Reshaping a minibinder against an SRPBCC family protein

The starting design is a 72-residue, three-helix minibinder with no reliably predicted placement on its target, an SRPBCC family protein from an Ilumatobacteraceae bacterium. All structures and outcomes here come from computed predictions, not from measurements.

Target: MSASTPTPVRRGSRVEFSLSRTIDLTPDRAWEMLIDWPGHADWVPMTRIEVDPDNPDHFTAWSGVGRLALEDRMQVREIDHDSDVRRCVVDKIGPVLVGEAEFSVAAGPSGVTSIITWRENVHVPYLPRILAGIVGRVGGALFSHALRRMGSRAPQNRSS

Starting design: MSSSSDFVSLFSAVVSFFADAFGVPDGDDDDPDDGDADAELDAYLDEEQFEQLMLPLVAFLQLLYEENRRRR

Backbone model:
């Protein structure tokens, strides 16, 4: 009687979004905040982060409140912090969202700002195809707000 | 019981919210900028608007997941 799921497990739709924002943080500070998984709770509203104590590249975000909080398990797939444009790819491994997210940090026009890009490509179970675009746009707006909040909530202890 | 009613109401609200917010309508081409990358003038949310979008989205995604899981 094992879990025989020959079909509907992959029913759903792919949701994609990407965005780019200039943020008032130096590239080093932006990168530090972006890869500090526990610190995401300080600038992503309504979100709590739990990092696997045995593997800091594995973490779970809980977004929402109470019984509405969405469990979003993630693990780092690639990270390149040595290039002029630093980049990270994170796998989303469920239980709800399965796919990947990618973000990068490049120097902005003034050298004291950063251009942050964020891309997500996830499968959402049972999501009707006609809603995938809207869900992506809402997700993009939410992440865009979070990025602006990151820039405005940075402690006043800027390292630059 | 009350939980089931809450989920149905939330699902309906999420669908209605998305339809209103993103113009399910006809797109009779007077939409000026569907292709502009960064949704320039409107991606700005305040904290209250963030919550008003986040909660329905999260609830909707959770509902989809729980329905899928319960069928198993």
């Amino acid at each position: 009687m094992s879990a025989s799921t020959p079909t509907p497990v992959r029913r759903g739709s792919r949701v994609e979004f990407s965005l780019s924002r200039t943020i008032d943080l130096t590239p080093d500070r932006a990168w530090e905040m972006l890869i500090d998984w526990p610190g995401h709770a300080d600038w992503v509203p309504m979100t709590r982060i739990e990092v696997d104590p045995d593997n800091p590249d594995h973490f779970t975000a809980w977004s929402g409140v109470g019984r509405l909080a969405l469990e979003d398990r993630m693990q780092v797939r690639e990270i390149d912090h040595d290039s002029d444009v630093r980049r990270c790819v994170v796998d989303k491994i469920g239980p709800v969202l399965v796919g990947e997210a990618e973000f990068s940090v490049a120097a902005g026009p003034s050298g004291v700002t950063s251009i942050i890009t964020w891309r997500e490509n996830v499968h959402v179970p049972y999501l009707p195809r006609i809603l995938a675009g809207i869900v992506g746009r809402v997700g993009g707006a939410l992440f865009s707000h979070a990025l602006r909040r990151m820039g405005s909530r940075a402690p006043q202890n800027r390292s630059s | 019981m009350s939980s089931s009613s809450d989920f149905v109401s939330l699902f309906s609200a999420v669908v209605s919210f998305f339809a209103d917010a993103f113009g399910v309508p006809d797109g009779d081409d007077d939409d000026p900028d569907d292709g502009d990358a960064d949704a320039e003038l409107d991606a700005y949310l305040d904290e209250e608007q963030f919550e008003q979008l986040m909660l329905p989205l999260v609830a909707f995604l959770q509902l989809l997941y729980e329905e899928n899981r319960r069928r198993r």

Substitutions always refer to the binder, and residues of the other chain are marked "target". Each trial starts from the running best, and its substitutions carry forward only where stated.

Problem 1. Binder Val58, in helix 3, has no dependable contacts. Would p.Val58Thr strengthen the grip on the target?

Solution. Yes, predicted binding strengthens greatly, and the substitution is kept. Thr58 lies against target Ser63 and Leu70 and hydrogen-bonds to that serine's backbone. Threonine is about valine's size, so its hydroxyl probably supplies an anchor without needing more room.

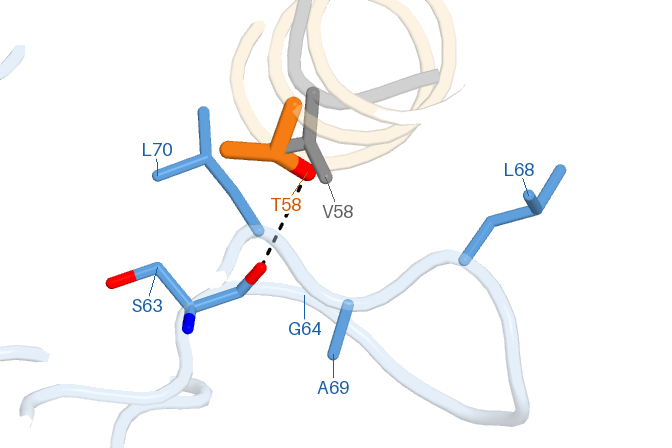
p.Val58Thr near target Ser63 and Leu70, with the old side chain gray, the new one orange and target residues blue. Only one of the repeated predictions is pictured each time, with dashes for its possible hydrogen bonds; the text follows the consensus of the predictions, so the two can differ.

Problem 2. Binder Asp42 grazes target Arg21. Binder Gln62 rests on target Leu68, Ala69 and Leu70 and hydrogen-bonds to the target Glu71 backbone. After p.Asp42Asn and p.Gln62Tyr, does binding go down?

Solution. Yes, predicted binding goes down. Asn42 makes only glancing contacts, and Tyr62 retains just target Leu68. The lost backbone bond may matter, as may the lost charge.

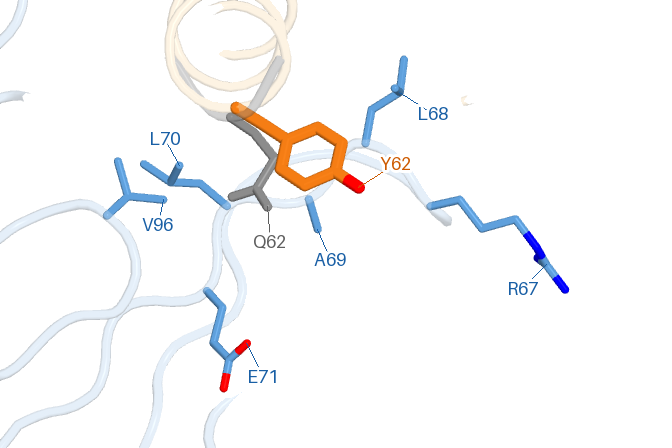
p.Gln62Tyr near target Leu68, Leu70 and Glu71.

Problem 3. Binder Asp31 has no stable partner, Tyr44 touches target Arg21 and Arg148, Leu57 target Val135 and Val138, and Asn68 target Tyr126. What happens with p.Asp31Asn, p.Tyr44Phe, p.Leu57Phe and p.Asn68Asp?

Solution. Predicted binding stays put. Phe57 adds target Gly139 and Leu142, and Asp68 adds target Pro125, while Asn31 and Phe44 hold nothing. Gains and losses may cancel.

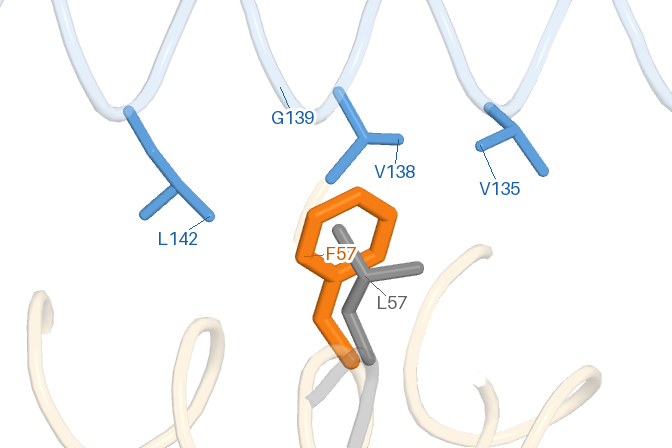
p.Leu57Phe near target Val135, Val138, Gly139 and Leu142.

Problem 4. Binder Phe18 meets target Ile134, Arg137 and Val138, and Glu51 meets target Met46. Binder Asp38 and Arg69 brush target Ser18 and Tyr126, respectively. Should p.Phe18Tyr, p.Asp38Ile, p.Glu51Tyr and p.Arg69Glu together keep, gain or lose binding?

Solution. A gain is predicted, and all four carry forward. Tyr18 hydrogen-bonds to target Arg137, Ile38 nestles among target Phe17, Leu19, Arg137, Gly140 and Ala141, and Tyr51 covers target Pro45 and Met46. Glu69 forms a salt bridge with target Arg10 and a hydrogen bond with target Tyr126. Added nonpolar packing and better-matched charge may both contribute.

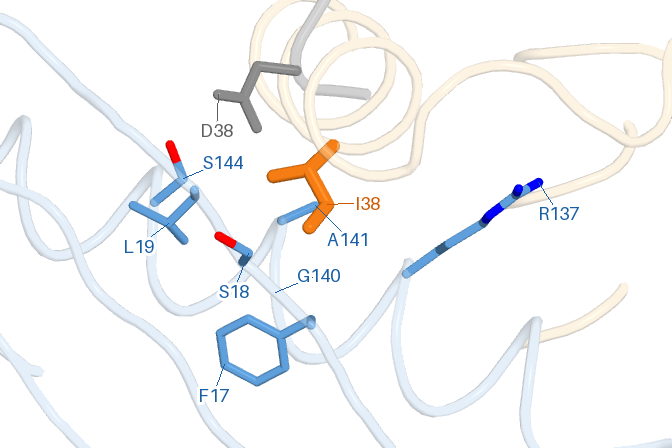
p.Asp38Ile near target Phe17, Arg137 and Ala141, with the old binder laid onto the new pose.

Problem 5. Binder Gly35 skims target Ser18, and Leu57 now contacts only target Val135. Evaluate p.Gly35Glu with p.Leu57Phe against the running best.

Solution. The pair is predicted to outperform it and is kept. Glu35 finds no lasting partner, while Phe57 spans target Val135, Val138, Gly139 and Leu142. The ring plausibly fills space beside the glycine, though it is not tested alone and trial 3 included it without a net gain.

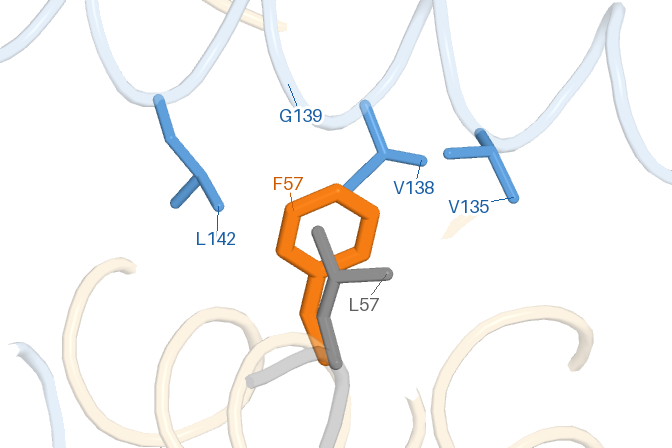
p.Leu57Phe beside target Val135, Val138, Gly139 and Leu142.

Problem 6. Binder Asn68, late in helix 3, leans on target Tyr126. Would p.Asn68Gly strengthen the grip?

Solution. No, predicted binding stays roughly where it was. Gly68 hardly reaches the tyrosine, suggesting that this contact contributes little.

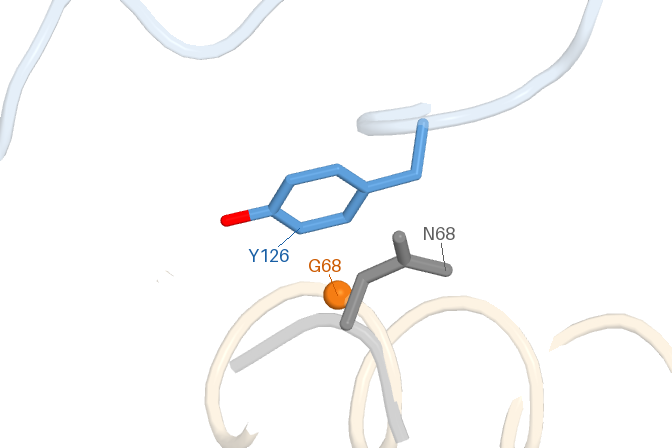
p.Asn68Gly beside target Tyr126.

Problem 7. Binder Asp31, in a loop, and Glu66, in helix 3, form salt bridges with target Arg137 and Arg67, respectively. After p.Asp31Glu and p.Glu66Asp, does binding go down?

Solution. No, it is predicted to stay level. Both bridges disappear as the side chains change length, so they seem dispensable, perhaps because water competes for these charges.

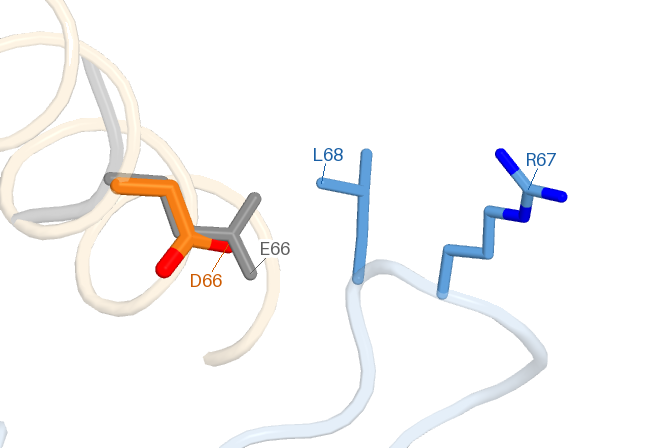
p.Glu66Asp near target Arg67 and Leu68.

Problem 8. Binder Tyr18 holds target Ile134 and Arg137, while Asp42 now pairs with target Arg21 and Arg148 and hydrogen-bonds to target Ser144. Binder Leu64 touches target Tyr126 and Leu127, and Asn68 shares that tyrosine. What happens with p.Tyr18Asn, p.Asp42His, p.Leu64Ile and p.Asn68Phe?

Solution. Predicted binding decreases sharply. Ile64 keeps target Leu127 and Phe68 keeps target Tyr126, but Asn18 and His42 disengage. Losing their polar bonds is the likeliest cause.

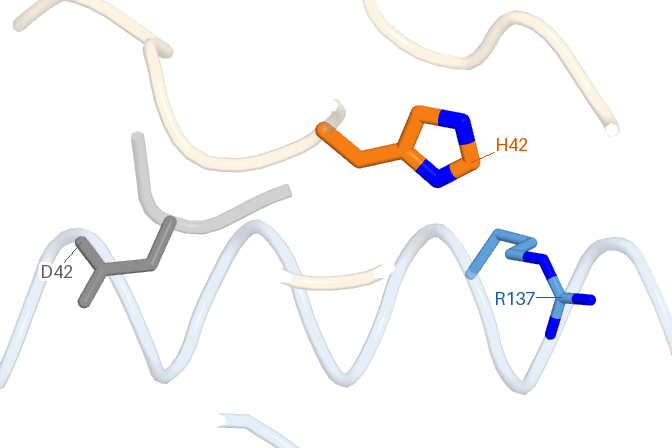
p.Asp42His with target Arg137, the old binder laid onto the new pose.

Problem 9. Binder Leu41, in helix 2, contacts target Arg137, Val138 and Ala141. Binder Leu45, in the following loop, contacts target Ala141, His145 and Arg148. Should p.Leu41Val with p.Leu45Ile keep, gain or lose binding?

Solution. A large loss is predicted. Ile45 preserves its contacts, but Val41 reaches only target Ala141. Valine may be too short, and branching next to the backbone could fit poorly at either position.

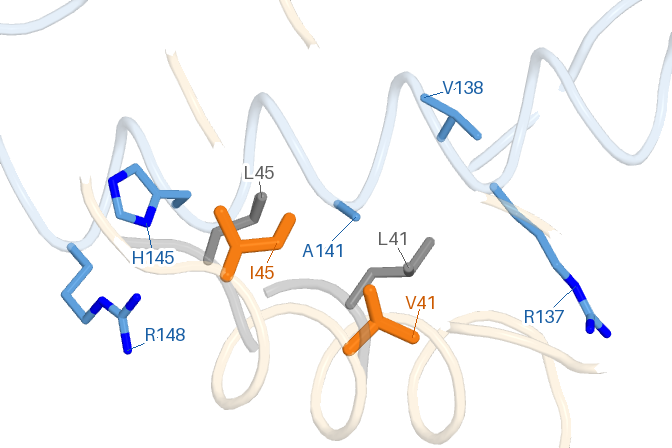
p.Leu41Val and p.Leu45Ile near target Val138, Ala141 and His145.

Problem 10. Binder Thr58 and Gln62 bond to the target backbone at Ser63 and Glu71, while binder Glu66 and Glu69 pair with target Arg67 and Arg10. Evaluate p.Thr58Ile, p.Gln62Lys, p.Glu66Ile and p.Glu69Leu together.

Solution. They are predicted to fall far below the running best. Ile58 still packs but lacks a hydroxyl, Lys62 bonds instead to the target backbone at Arg67 and Ala69, and binder Ile66 and Leu69 lose contact. Removing several polar anchors at once probably explains the drop.

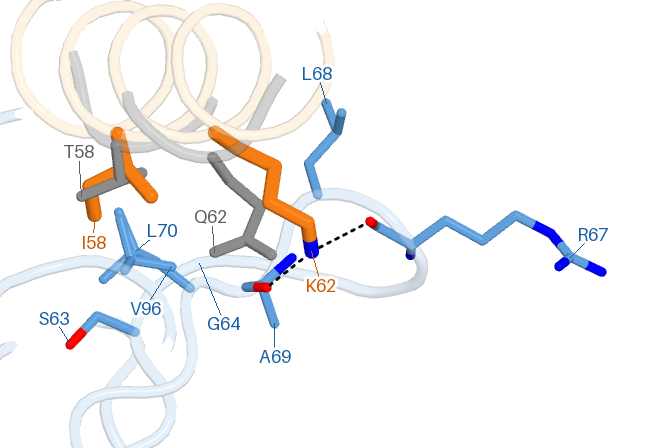
p.Gln62Lys and p.Thr58Ile near target Ser63, Arg67, Ala69 and Leu70.

Problem 11. Binder Phe11, in helix 1, covers target Leu131, Ile134 and Val135. Would p.Phe11Gln strengthen the grip?

Solution. No, modelled binding is about unchanged. Gln11 retains only target Leu131, so the ring's wider coverage appears unnecessary.

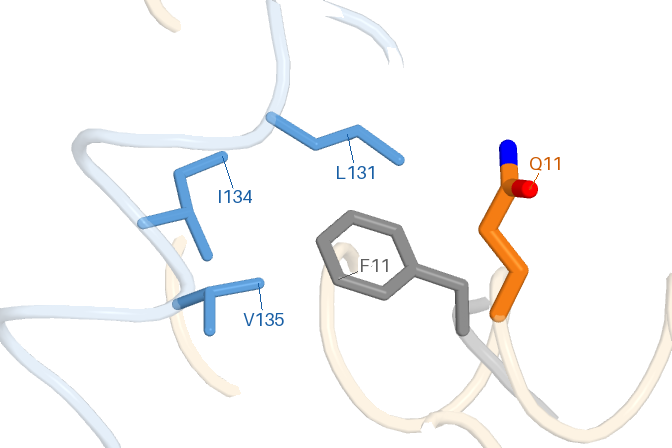
p.Phe11Gln near target Leu131, Ile134 and Val135.

Problem 12. Along binder helix 3, Tyr51 meets target Pro45 and Met46, Phe57 the patch around target Gly139, Phe60 target Leu127, and Gln62 target Leu68 through Glu71. After p.Tyr51Phe, p.Phe57Leu, p.Phe60Met and p.Gln62Met, does binding go down?

Solution. Yes, predicted binding falls steeply. Phe51 keeps only target Met46, binder Leu57 and Met60 make faint contacts, and Met62 packs without the backbone bond. Thinner packing and the missing bond may share responsibility.

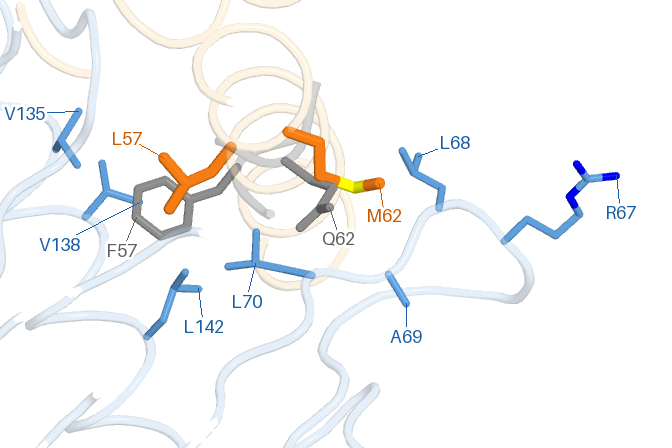
p.Gln62Met and p.Phe57Leu near target Leu68, Leu70, Val138 and Leu142.

Problem 13. Binder Asp31 pairs with target Arg137, which Asp33 brushes. Binder Leu53 touches target Val138 and Leu142, and Leu55 target Met46 and Val65. What happens with p.Asp31Glu, p.Asp33Ser, p.Leu53Phe and p.Leu55Ile?

Solution. Predicted binding decreases. Glu31 and Ser33 only graze the arginine, Ile55 keeps both partners, and Phe53 just skims target Leu142. Since trial 7 tolerated Glu31, a poorly fitting Phe53 is a reasonable suspect.

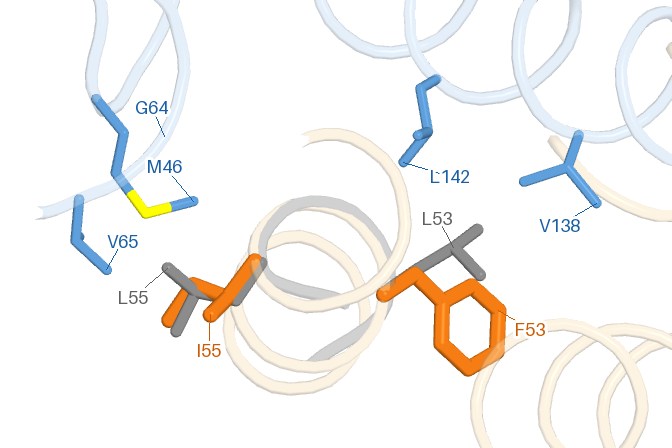
p.Leu55Ile and p.Leu53Phe near target Met46, Val65, Val138 and Leu142.

Problem 14. Binder Gln62 engages target Leu68 through Glu71, and Asn68 touches target Tyr126. Should p.Gln62Phe with p.Asn68Ala keep, gain or lose binding?

Solution. Expect a large loss. Ala68 still touches the tyrosine, but Phe62 retains only target Leu68, and its ring cannot replace the hydrogen bond. Because binder position 68 tolerated glycine, the change at 62 is probably responsible.

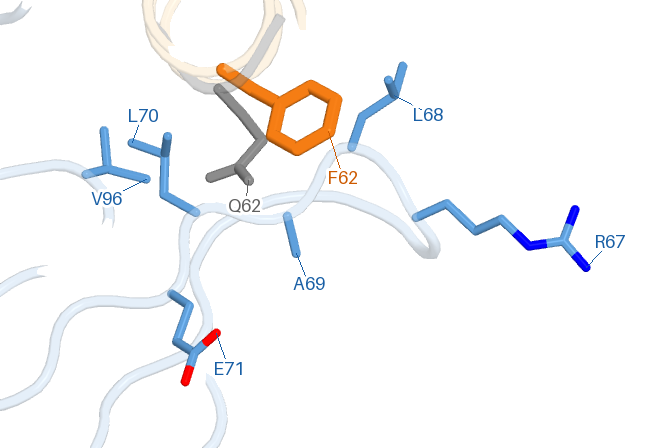
p.Gln62Phe near target Leu68, Leu70 and Glu71.

Problem 15. Binder Asp33 and Asp46 graze target Arg137 and His145, respectively. Binder Asn68 meets target Tyr126, and Arg72 sits against the like-charged target Arg10. Evaluate p.Asp33Gly, p.Asp46Ser, p.Asn68Tyr and p.Arg72Gln together.

Solution. They are predicted to roughly match the running best. Gly33 and Ser46 remain marginal, Tyr68 adds target Pro125, and Gln72 loses contact. These positions seem peripheral, even with a possible repulsion removed.

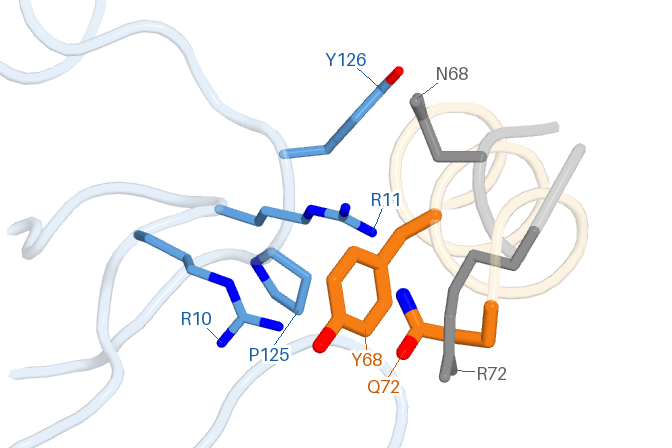
p.Asn68Tyr and p.Arg72Gln near target Arg10, Pro125 and Tyr126.

Problem 16. Binder Phe11 covers target Leu131, Ile134 and Val135, while Phe50, early in helix 3, covers target Pro45, Leu142 and His145. Would p.Phe11Leu with p.Phe50Thr strengthen the grip?

Solution. Yes, predicted binding strengthens, and both are kept. Leu11 touches only target Leu131. Thr50 gives up target Leu142 but adds a hydrogen bond to target His145. That bond may explain the gain, though neither substitution is tested alone.

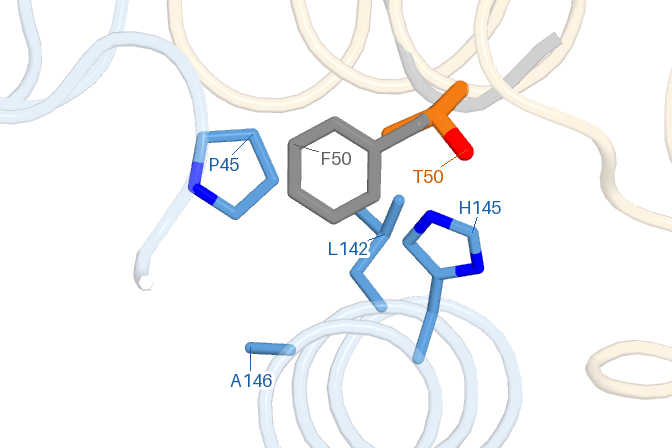
p.Phe50Thr near target Pro45, Leu142 and His145.

Problem 17. Binder Ala37 touches target Arg137, Gln62 target Leu68 through Glu71, Leu64 target Tyr126 and Leu127, and Asn68 that same tyrosine. After p.Ala37Ser, p.Gln62Arg, p.Leu64Asn and p.Asn68Gly, does binding go down?

Solution. Yes, predicted binding drops greatly. Ser37 keeps its contact, Asn64 bonds to the target Pro125 backbone, and Gly68 nearly lets go. Arg62 trades the target Glu71 bond for backbone bonds to target Arg67 and Ala69, and binder Thr58 loses its hydrogen bond. The long arginine may disturb both anchors.

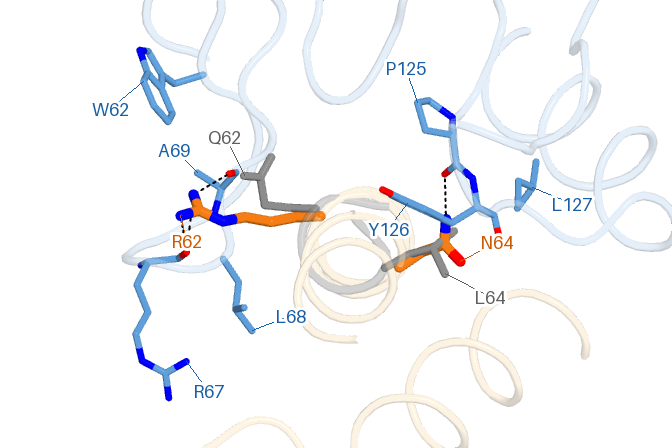
p.Gln62Arg and p.Leu64Asn near target Arg67, Ala69, Pro125 and Tyr126.

Problem 18. Binder Leu64 rests on target Tyr126 and Leu127. What happens with p.Leu64Asn alone?

Solution. Predicted binding stays put. Asn64 loses target Leu127 but hydrogen-bonds to the target Pro125 backbone, apparently an even exchange. This further implicates Arg62 in the preceding trial.

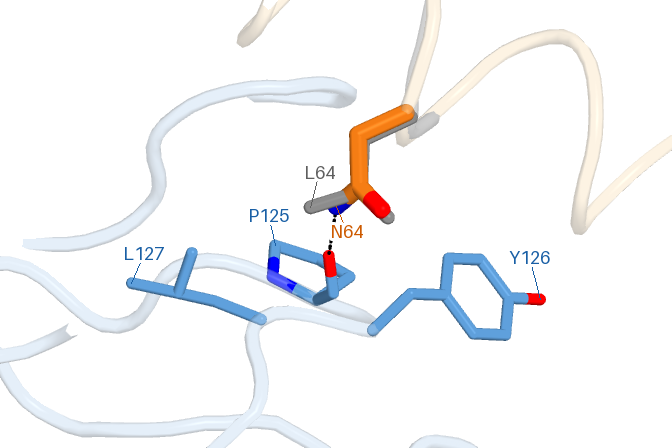
p.Leu64Asn near target Pro125, Tyr126 and Leu127.

The overall best comes from trial 16 and is predicted to bind far better than the start, with a confidently modelled interface. It carries p.Phe11Leu, p.Phe18Tyr, p.Gly35Glu, p.Asp38Ile, p.Phe50Thr, p.Glu51Tyr, p.Leu57Phe, p.Val58Thr and p.Arg69Glu.

Final design: MSSSSDFVSLLSAVVSFYADAFGVPDGDDDDPDDEDAIAELDAYLDEEQTYQLMLPFTAFLQLLYEENERRR

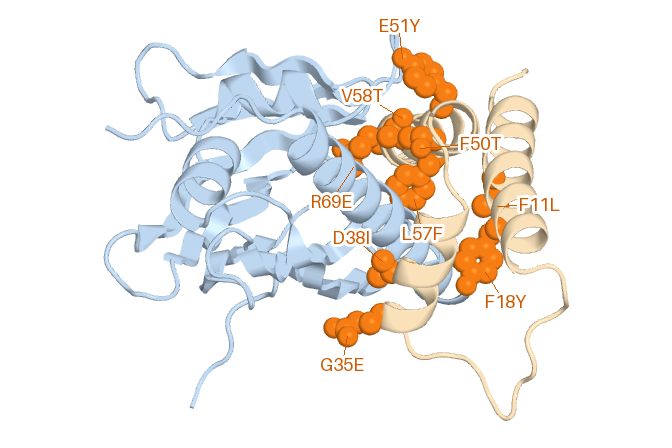
The final complex, with the target pale blue, the binder pale orange and side chains that differ from the start as orange spheres.

The predictions favor a binder that hydrogen-bonds to the target backbone through Thr58 and Gln62. Thr58 is the only gain isolated by a single substitution, and every trial replacing Gln62 fares worse, although always alongside other changes. Evidence from combined substitutions also favors nonpolar Ile38, Leu41, Leu53 and Phe57 against the target helix around Val138. Around that core, it favors binder Asp42 and Glu69 facing target arginines, hydroxyl-bearing Tyr18 and Thr50 as hydrogen-bond partners, and Tyr51 over target Met46.

Binder positions 11, 31, 64, 66 and 68 appear tolerant. The predictions argue against removing the backbone anchors or the charge at 42, swapping leucines 41 and 45 together for beta-branched residues, and possibly placing a bulky ring at 53.